# A two-helix minibinder against a cis-CaaD-like tautomerase domain

The starting design is a 64-residue minibinder, two helices joined by a loop, that lies across a largely helical face of its target, a tautomerase cis-CaaD-like domain-containing protein. The structures here are models, and every effect on binding is a prediction drawn from them, not a measurement.

Target sequence: MPFYQVFHSIDLSPSQKDSLARIITDAHTAATGALRLFVNVEFYHNTNPFQYIGGLRRPNNKLIGWVRPRGEAGEHLMKEVAKEIQEGWDNTVGSVGEKELSALWINDTMLTGVKFGAILPRAFEDQAWFEEHKAEFQERARKGDELFSEAIQGNIINRSS

Starting design: MTEEEKKERERKRLLKTAKKSAENFAYFAEQIEKNPGKGEKEKLAMMGVLAFQFPQAVEALKKL

Modelled complex:
């Protein structure tokens, strides 16, 4: 279950946040095959002036990713994801001055978790896990939860009912 | 956002998924050849995931 935290000193509009969240989700799932419903993105507007780079006070923007371990394959994939997120930031927000994304870190120490009440699979096991819990997800979709409607329909077509 | 705009966004996402799947599949195959035994289990597992994802993305594009 990837979790991406965007810590930003500048204001971001709701539209910019929606775009960045989509860019992050698309980049991660395209690279890893992870289910889109696993990808969490959260924005933290940090107005604290006491932020430092190199010991110098410099309010800035940064992003931290937390992903499941995939060994050396993971390193390659996460470098690609980081590059795409950086490009998405530059295009959506900007790449100079206070708009710059100063740093992006991705950590692969996410051992396990629970998603919507279900124990998460290890990496590489997402599709089998989705099939195992599909009936519950279909019920949530039937009750009008758009997240699960899109998970059933948009989780690569031959997995949807 | 219009239905046409949603469809175009989904088309772009599916094309990216297909492209990334193919590129990374080939990359891991090359890395296994160049550095046999180094992280090979995870690279092979990832190749399996990508081989599954690629045709799904193509089929989704046909139906879009």
């Amino acid at each position: 279950m990837p979790f991406y935290q965007v810590f930003h000193s500048i204001d971001l509009s709701p539209s910019q946040k929606d775009s960045l969240a989509r860019i992050i989700t698309d980049a991660h799932t395209a690279a890893t095959g992870a289910l889109r419903l696993f990808v969490n993105v959260e924005f933290y507007h940090n107005t604290n002036p006491f932020q430092y780079i190199g010991g110098l006070r410099r309010p800035n923007n940064k992003l931290i990713g937390w992903v499941r371990p995939r060994g050396e394959a993971g390193e390659h994939l996460m470098k690609e994801v980081a590059k795409e997120i950086q490009e998405g930031w530059d295009n959506t927000v900007g790449s100079v001055g206070e708009k710059e994304l100063s740093a992006l870190w991705i950590n692969d120490t996410m051992l396990t978790g629970v998603k919507f009440g279900a124990i998460l699979p290890r990496a590489f096991e997402d599709q089998a896990w989705f099939e195992e819990h599909k009936a519950e997800f279909q019920e949530r979709a039937r009750k009008g939860d758009e997240l699960f409607s899109e998970a059933i329909q948009g989780n690569i077509i031959n997995r949807s009912s | 956002m219009t239905e046409e705009e949603k469809k175009e966004r989904e088309r772009k996402r599916l094309l990216k998924t297909a492209k990334k799947s193919a590129e990374n599949f080939a990359y891991f195959a090359e890395q296994i050849e160049k550095n046999p035994g180094k992280g090979e289990k995870e690279k092979l597992a990832m190749m399996g995931v990508l081989a599954f994802q690629f045709p799904q993305a193509v089929e989704a594009l046909k139906k879009l």

The binder's first helix runs from target R22, D26 and R36, past A30, to H76, L77 and E80. Its loop reaches target E72. Its second helix covers target F124 and continues toward Q127, I156 and R159. Each mutant is built on and compared with the working design, the best one so far. Edits always refer to binder residues.

## R13→N/K16→N/E42→Y

R13→N/K16→N/E42→Y gives a predicted loss. In the first helix, N13 still touches target D26 but no longer reaches R36 or the G154 backbone, and N16 replaces a salt bridge to target E84 with a hydrogen bond. Y42 adds contact with target G71 but removes a negative charge beside R70. Shorter reach and weaker charge pairing may both contribute, and the starting design stays.

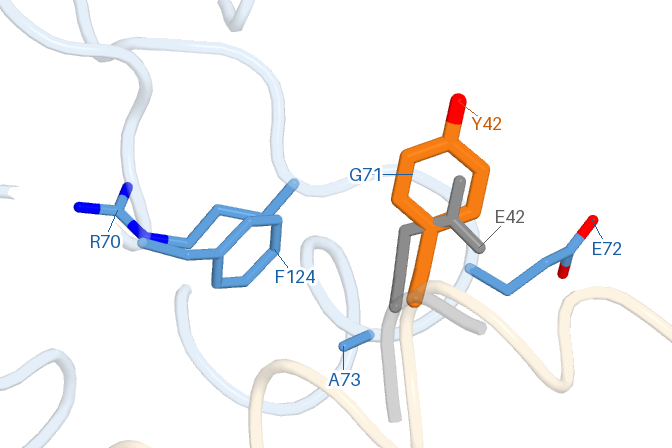
E42→Y near target R70, G71 and F124, with the old side chain in gray, the new one in orange and target residues in blue. Only one of the repeated predictions is pictured each time, with dashes for its possible hydrogen bonds; only those that persist from model to model count as bonds in the text.

## R9→M/F52→I/K63→V

With R9→M/F52→I/K63→V, the prediction is essentially unchanged. M9 lies against target R22 without the arginine's like charge, and V63 finds target S161, while I52 gives up the phenylalanine's contacts with target Q127 and R159. These effects may cancel, or each may matter little. None of the edits is kept.

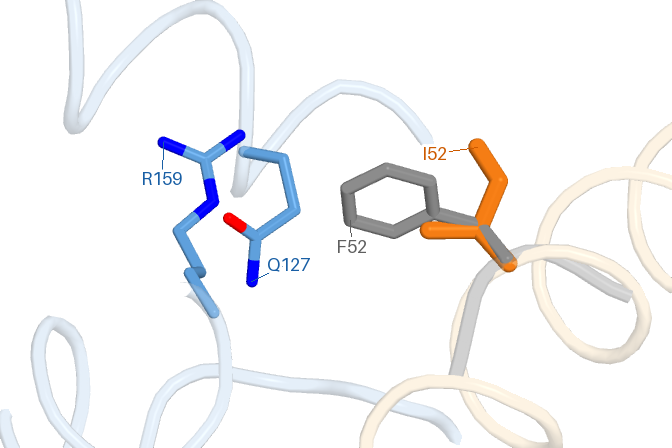
F52→I beside target Q127 and R159.

## Q31→E/M46→Q

The pair Q31→E/M46→Q brings a predicted gain and becomes the working design. Binder M46 rests against target T32, L77 and F124. Glutamine, similar in length, keeps the L77 and F124 contacts, adds A73 and hydrogen-bonds to the T32 backbone. Position 31 has no stable target contact before or after. The contacts therefore point to Q46, although an effect of E31 on charge or helix stability cannot be excluded.

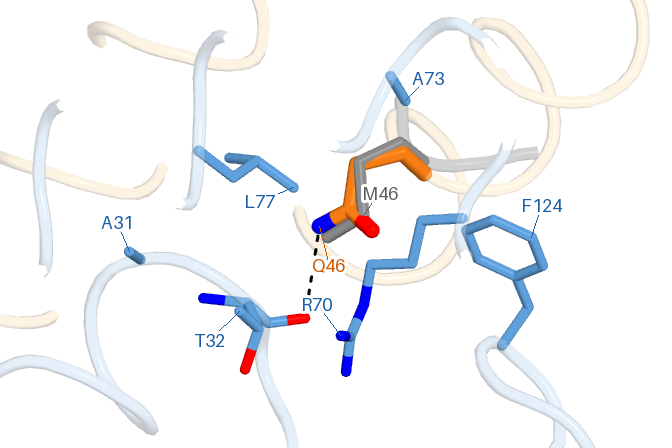
M46→Q among target T32, A73, L77 and F124.

## Q46→R

On its own, Q46→R causes a large predicted loss. The mutant cannot be placed on the target with confidence, so its contacts are unknown. Arginine is probably too long for the space between target T32, L77 and F124, and would bring a positive charge close to R70. The working design keeps Q46.

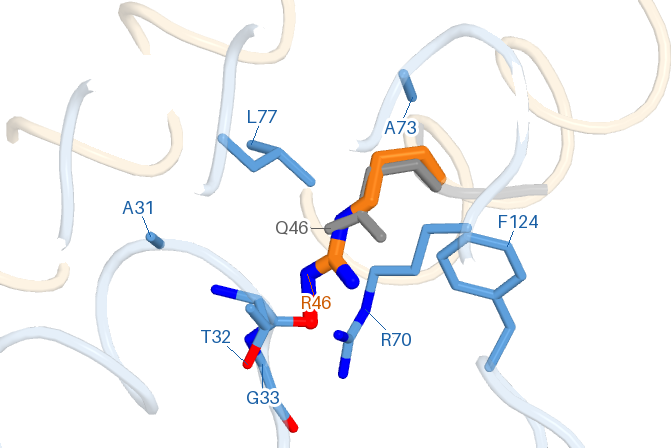
Q46→R with target T32, R70, L77 and F124.

## R13→Y

A predicted gain follows from R13→Y, which is carried forward. The binder's arginine lies against target D26 and R36, placing its positive charge close to that of R36. Tyrosine keeps both contacts, removes the like charge and hydrogen-bonds to target T29. Nearby, binder T17 meets target A30 and binder K20 forms a salt bridge with target E80. A long, neutral side chain with a polar tip appears to suit this patch of mixed charge.

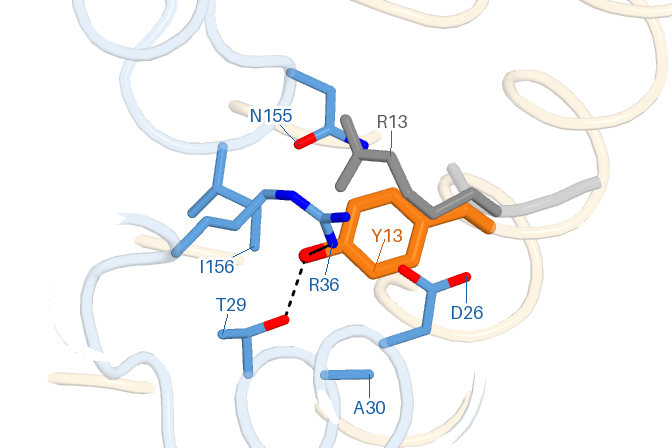
R13→Y beside target D26, T29 and R36.

## F52→K

F52→K makes no appreciable predicted difference. The phenylalanine's contact with target Q127 disappears and lysine finds no lasting partner, while binder Y13 and L14 pick up target I157. The ring at position 52 seems dispensable, but the working design stays as it is.

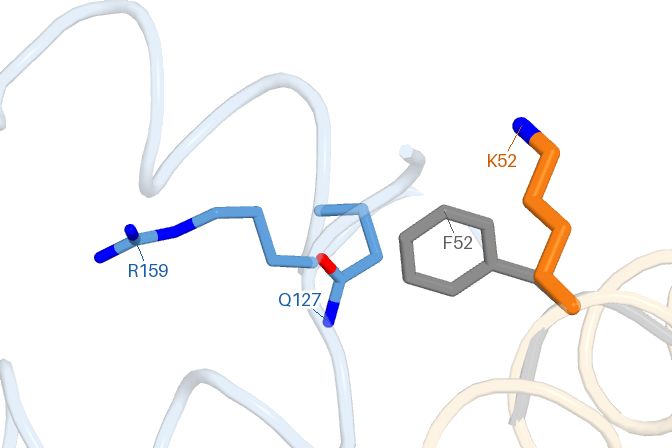
F52→K near target Q127 and R159.

## E10→L/K20→H

The outcome of E10→L/K20→H is a predicted loss, and the pair is dropped. Binder K20 forms salt bridges with target E80 and E84. The shorter, mostly neutral histidine touches target A30 and A31 and hydrogen-bonds to E80, but makes neither bridge. That is a plausible cost, though L10 may share responsibility even without a stable target contact.

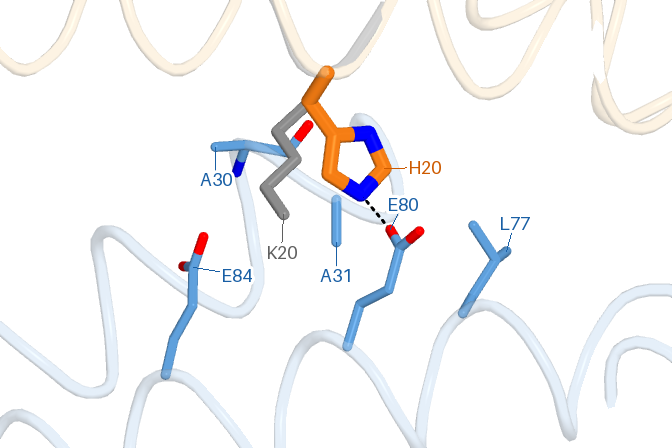
K20→H near target A30, A31, E80 and E84.

## E10→L/E42→I

Combining E10→L/E42→I leads to a predicted loss. I42 still touches target G71 and F124 but loses R70, whose positive charge is a natural match for glutamate. L10 again stays clear of the target. Because it appears in both this mutant and the previous one, its effect cannot be separated from those at positions 20 and 42. Both binder glutamates stay.

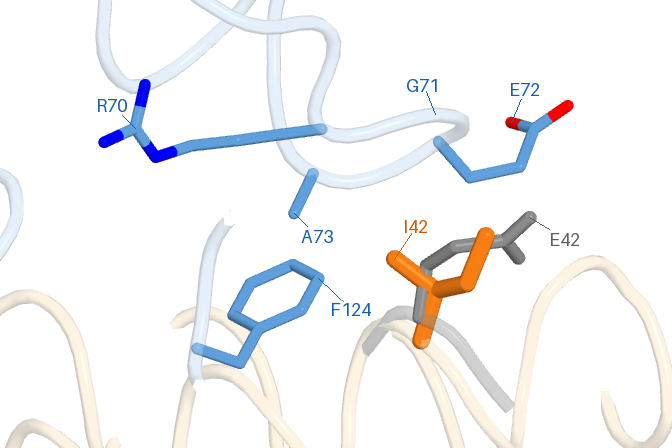
E42→I beside target R70, G71 and F124.

## F28→T/E42→H

For F28→T/E42→H, the predicted loss is large, and no reliable bound arrangement emerges. In the working design, binder F28 covers target A73 and L77, and binder E42 lies against target R70, G71 and F124. Removing the aromatic ring and the negative charge together may weaken neighboring supports on both helices. Neither edit is retained.

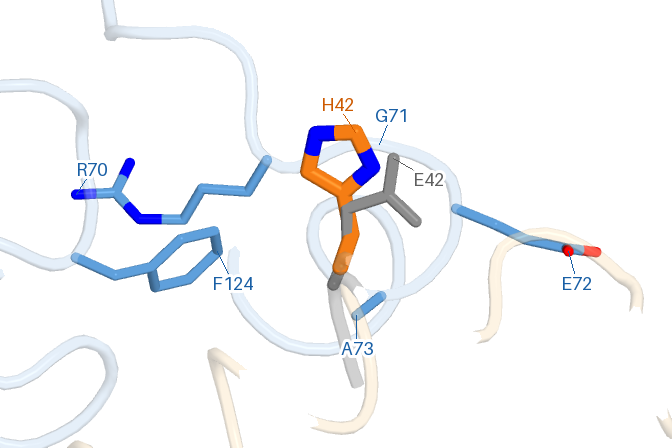
E42→H with target R70, G71 and F124.

## R9→Q/A45→M/F52→K

R9→Q/A45→M/F52→K yields a predicted gain, and all three edits enter the working design. Q9 replaces a like-charge encounter with target R22 by a hydrogen bond. M45 offers target F124 a longer nonpolar side chain than alanine does, and K52 only grazes target Q127. Binder Q56 also gains a hydrogen bond to Q127 and contacts with target I157 and S160. Since F52→K is neutral alone, Q9 and M45 are the likelier contributors, but their shares are unresolved.

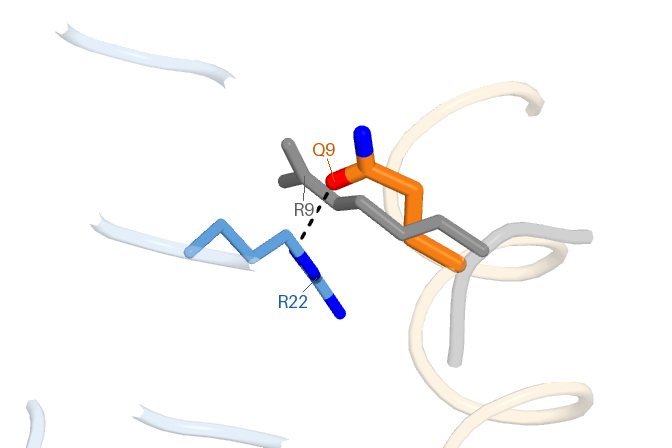
R9→Q beside target R22.

## M45→H

The single edit M45→H produces a large predicted loss and is discarded. Histidine still touches target F124, but neighboring contacts slip: binder E42 leaves target R70 and binder Q46 leaves target A73. Farther away, binder E10 loses target R159. A rigid, polar ring may fit against F124 less well than flexible methionine, although the contacts only partly explain a loss this size.

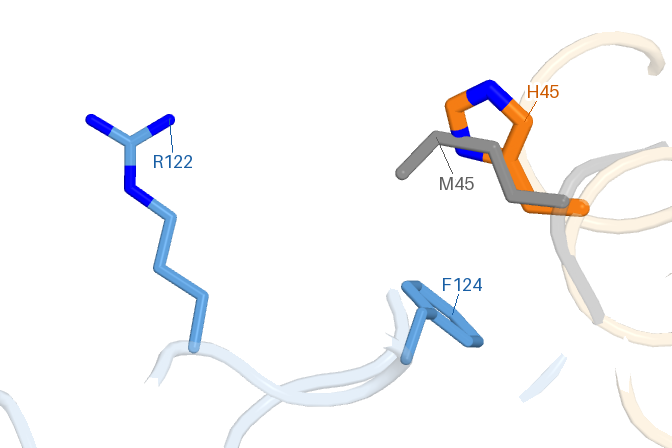
M45→H near target R122 and F124.

## M45→A/Q46→M/K52→F

Restoring three starting residues with M45→A/Q46→M/K52→F results in a predicted loss. A45 offers target F124 less surface, and M46 cannot make glutamine's hydrogen bond to the target T32 backbone. F52 contacts target Q127 and I157, while binder Q56 shifts its hydrogen bond from Q127 to S160. The result supports keeping M45 and Q46 together without showing which matters more, and the working design stands.

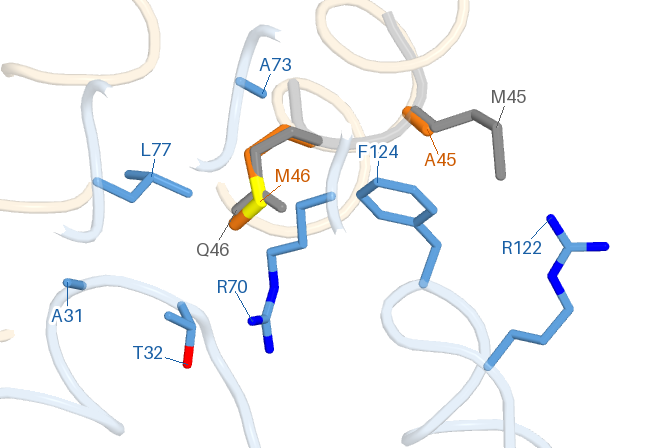
Q46→M and M45→A near target T32, A73, L77 and F124.

## M45→L/A57→L/K63→Q

A predicted loss accompanies M45→L/A57→L/K63→Q, so the set is left behind. L45 stays on target F124, and L57 meets target I156 more fully than alanine does. Q63, however, loses the lysine's hydrogen bonds to the backbone of target S160 and S161. Binder Q53 and Q56 also lose their hydrogen bonds to target A30 and Q127. The added bulk may displace the second helix, but no single cause is established.

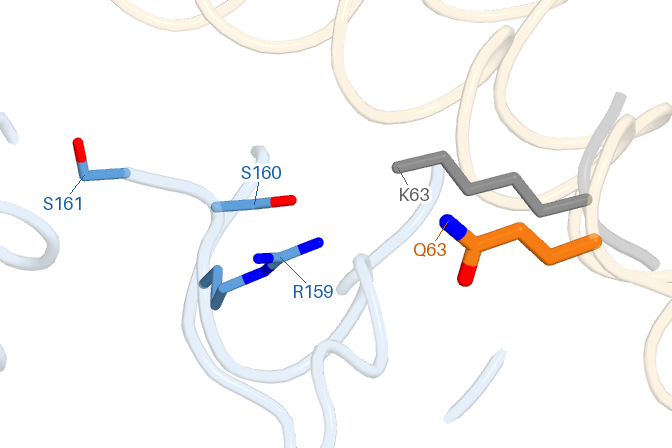
K63→Q beside target R159, S160 and S161.

## Q9→Y/Q56→S/E59→H

Q9→Y/Q56→S/E59→H leaves the prediction about level. Y9 trades the hydrogen bond to target R22 for bonds to D26 and R36. S56 stays against target I156 and I157 and bonds to S160 instead of Q127, while H59 only brushes S160. These positions appear to accept alternative polar partners, and the working design is unchanged.

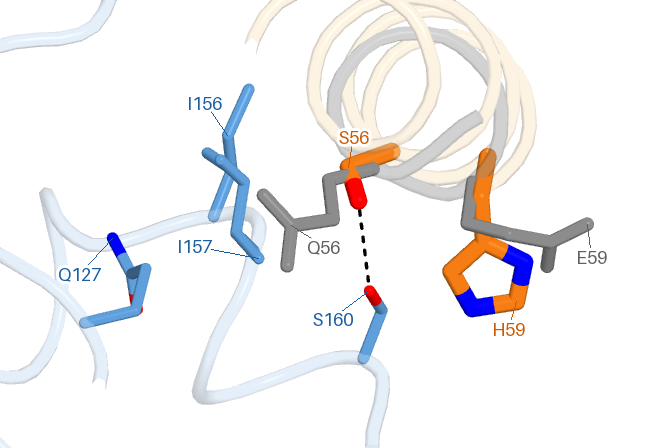
Q56→S and E59→H near target Q127, I156, I157 and S160.

## Y27→L/V49→I

The nonpolar substitutions Y27→L/V49→I amount to a predicted loss and are not adopted. L27 still touches target H76, and I49 still touches target F124, so the direct contacts do not explain the result. Binder Q46 loses target A73 and binder Q56 loses its bond to target Q127, which suggests a subtle change in fit.

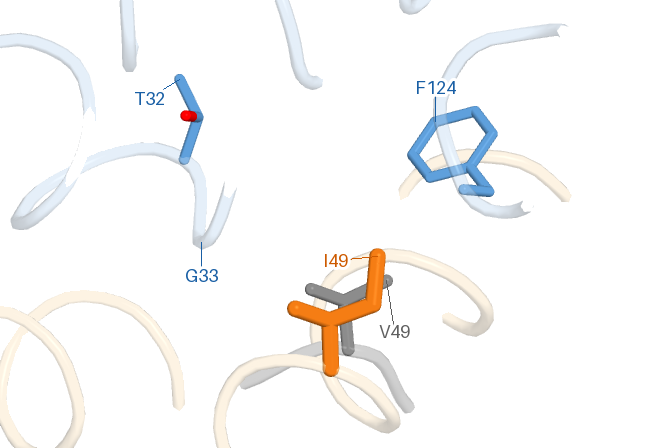
V49→I beside target T32, G33 and F124.

## Y13→R/A57→V

Y13→R/A57→V comes with a large predicted loss, and the working design is retained. Arginine forfeits the hydrogen bond to target T29 and restores the like charge beside R36. V57 loses alanine's faint contact with target I156, and binder K16 and Q53 lose their interactions with target A30. The direction agrees with the earlier isolated edit at position 13, though V57 may add to the cost.

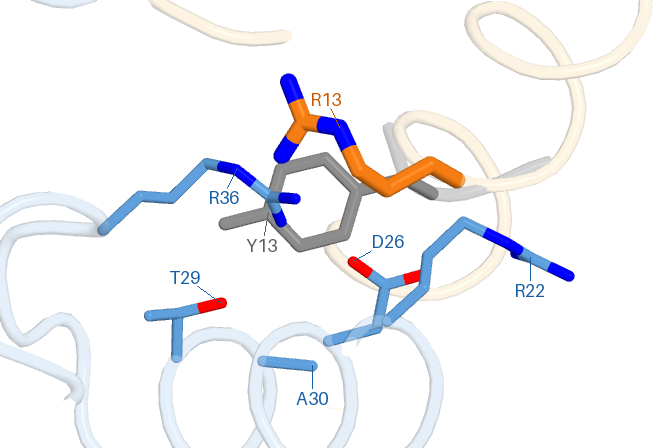
Y13→R near target D26, T29 and R36.

## Q9→H/Q46→I/Q56→A

Little predicted change results from Q9→H/Q46→I/Q56→A, and the edits are not taken up. H9 stays against target R22 and hydrogen-bonds to D26. I46 contacts target T32, L77 and F124 without the backbone hydrogen bond, and A56 keeps target I156 and I157 while losing Q127 and S160. The hydrogen bond from position 46 is thus not essential in this combination, perhaps because isoleucine fills the space well or the other edits compensate.

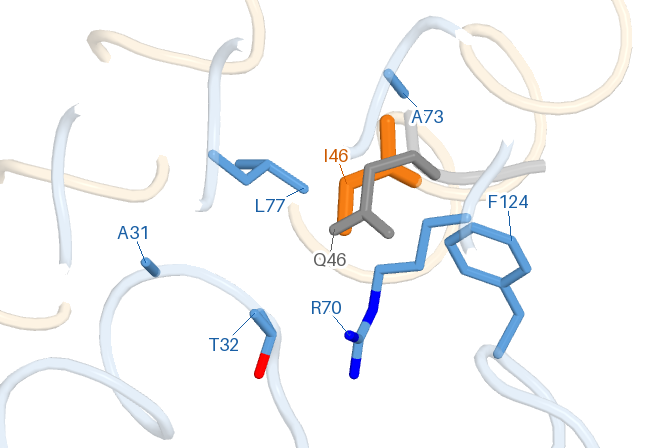
Q46→I among target T32, L77 and F124.

## F28→T

By itself, F28→T gives a predicted loss, so F28 stays. The binder's phenylalanine spans target A73, H76 and L77, whereas the small, polar threonine makes no stable target contact. This isolates the value of the ring, which probably shields a largely nonpolar patch. The larger loss with F28→T/E42→H suggests that H42 carries a cost too, although that mutant comes from an earlier working design.

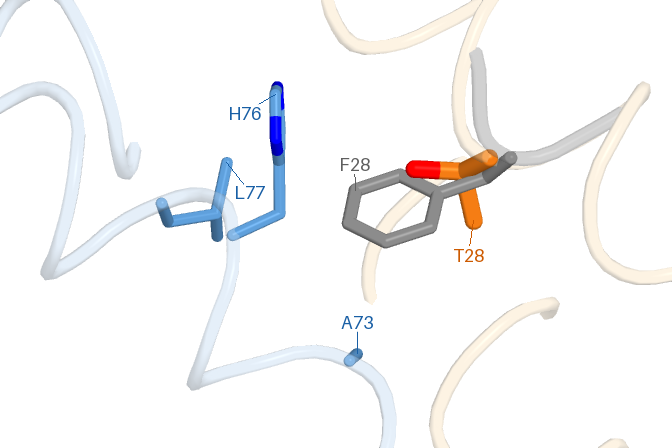
F28→T beside target A73, H76 and L77.

## The final design

The best design overall carries R9→Q/R13→Y/Q31→E/A45→M/M46→Q/F52→K. It represents a large predicted gain over the start, and its interface is modeled with confidence.

Final sequence: MTEEEKKEQERKYLLKTAKKSAENFAYFAEEIEKNPGKGEKEKLMQMGVLAKQFPQAVEALKKL

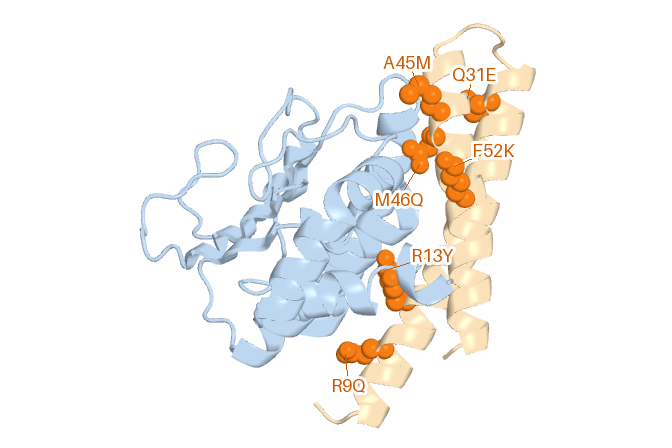
The whole final complex, with the target in pale blue, the binder in pale orange and side chains that differ from the start as orange spheres.

## What this target wants from a binder

On the first helix, the predictions favor tyrosine at binder position 13, where it lies on target D26 and R36 and bonds to T29, and phenylalanine at position 28, covering target A73, H76 and L77. Single edits support both choices over arginine and threonine, respectively. Position 9, beside target R22, accommodates several neutral side chains capable of hydrogen bonding.

On the second helix, they favor a close fit around target F124: flexible, nonpolar methionine at binder position 45 and a medium-sized, uncharged residue at 46. Glutamine there also bonds to the target T32 backbone, and isoleucine is tolerated in one combination. Histidine at 45 and arginine at 46 are the clearest things to avoid, each giving a large predicted loss alone.

Evidence from combined edits, which is less certain, favors binder K16 and K20 facing target E84 and E80, binder E42 beside target R70, and leaving binder Y27, V49 and A57 as they are. Binder positions 52 and 56 appear more permissive. Overall, the predictions favor covering the target's nonpolar patches with side chains that fit them, complementing its charges, and keeping binder arginines away from the target's own.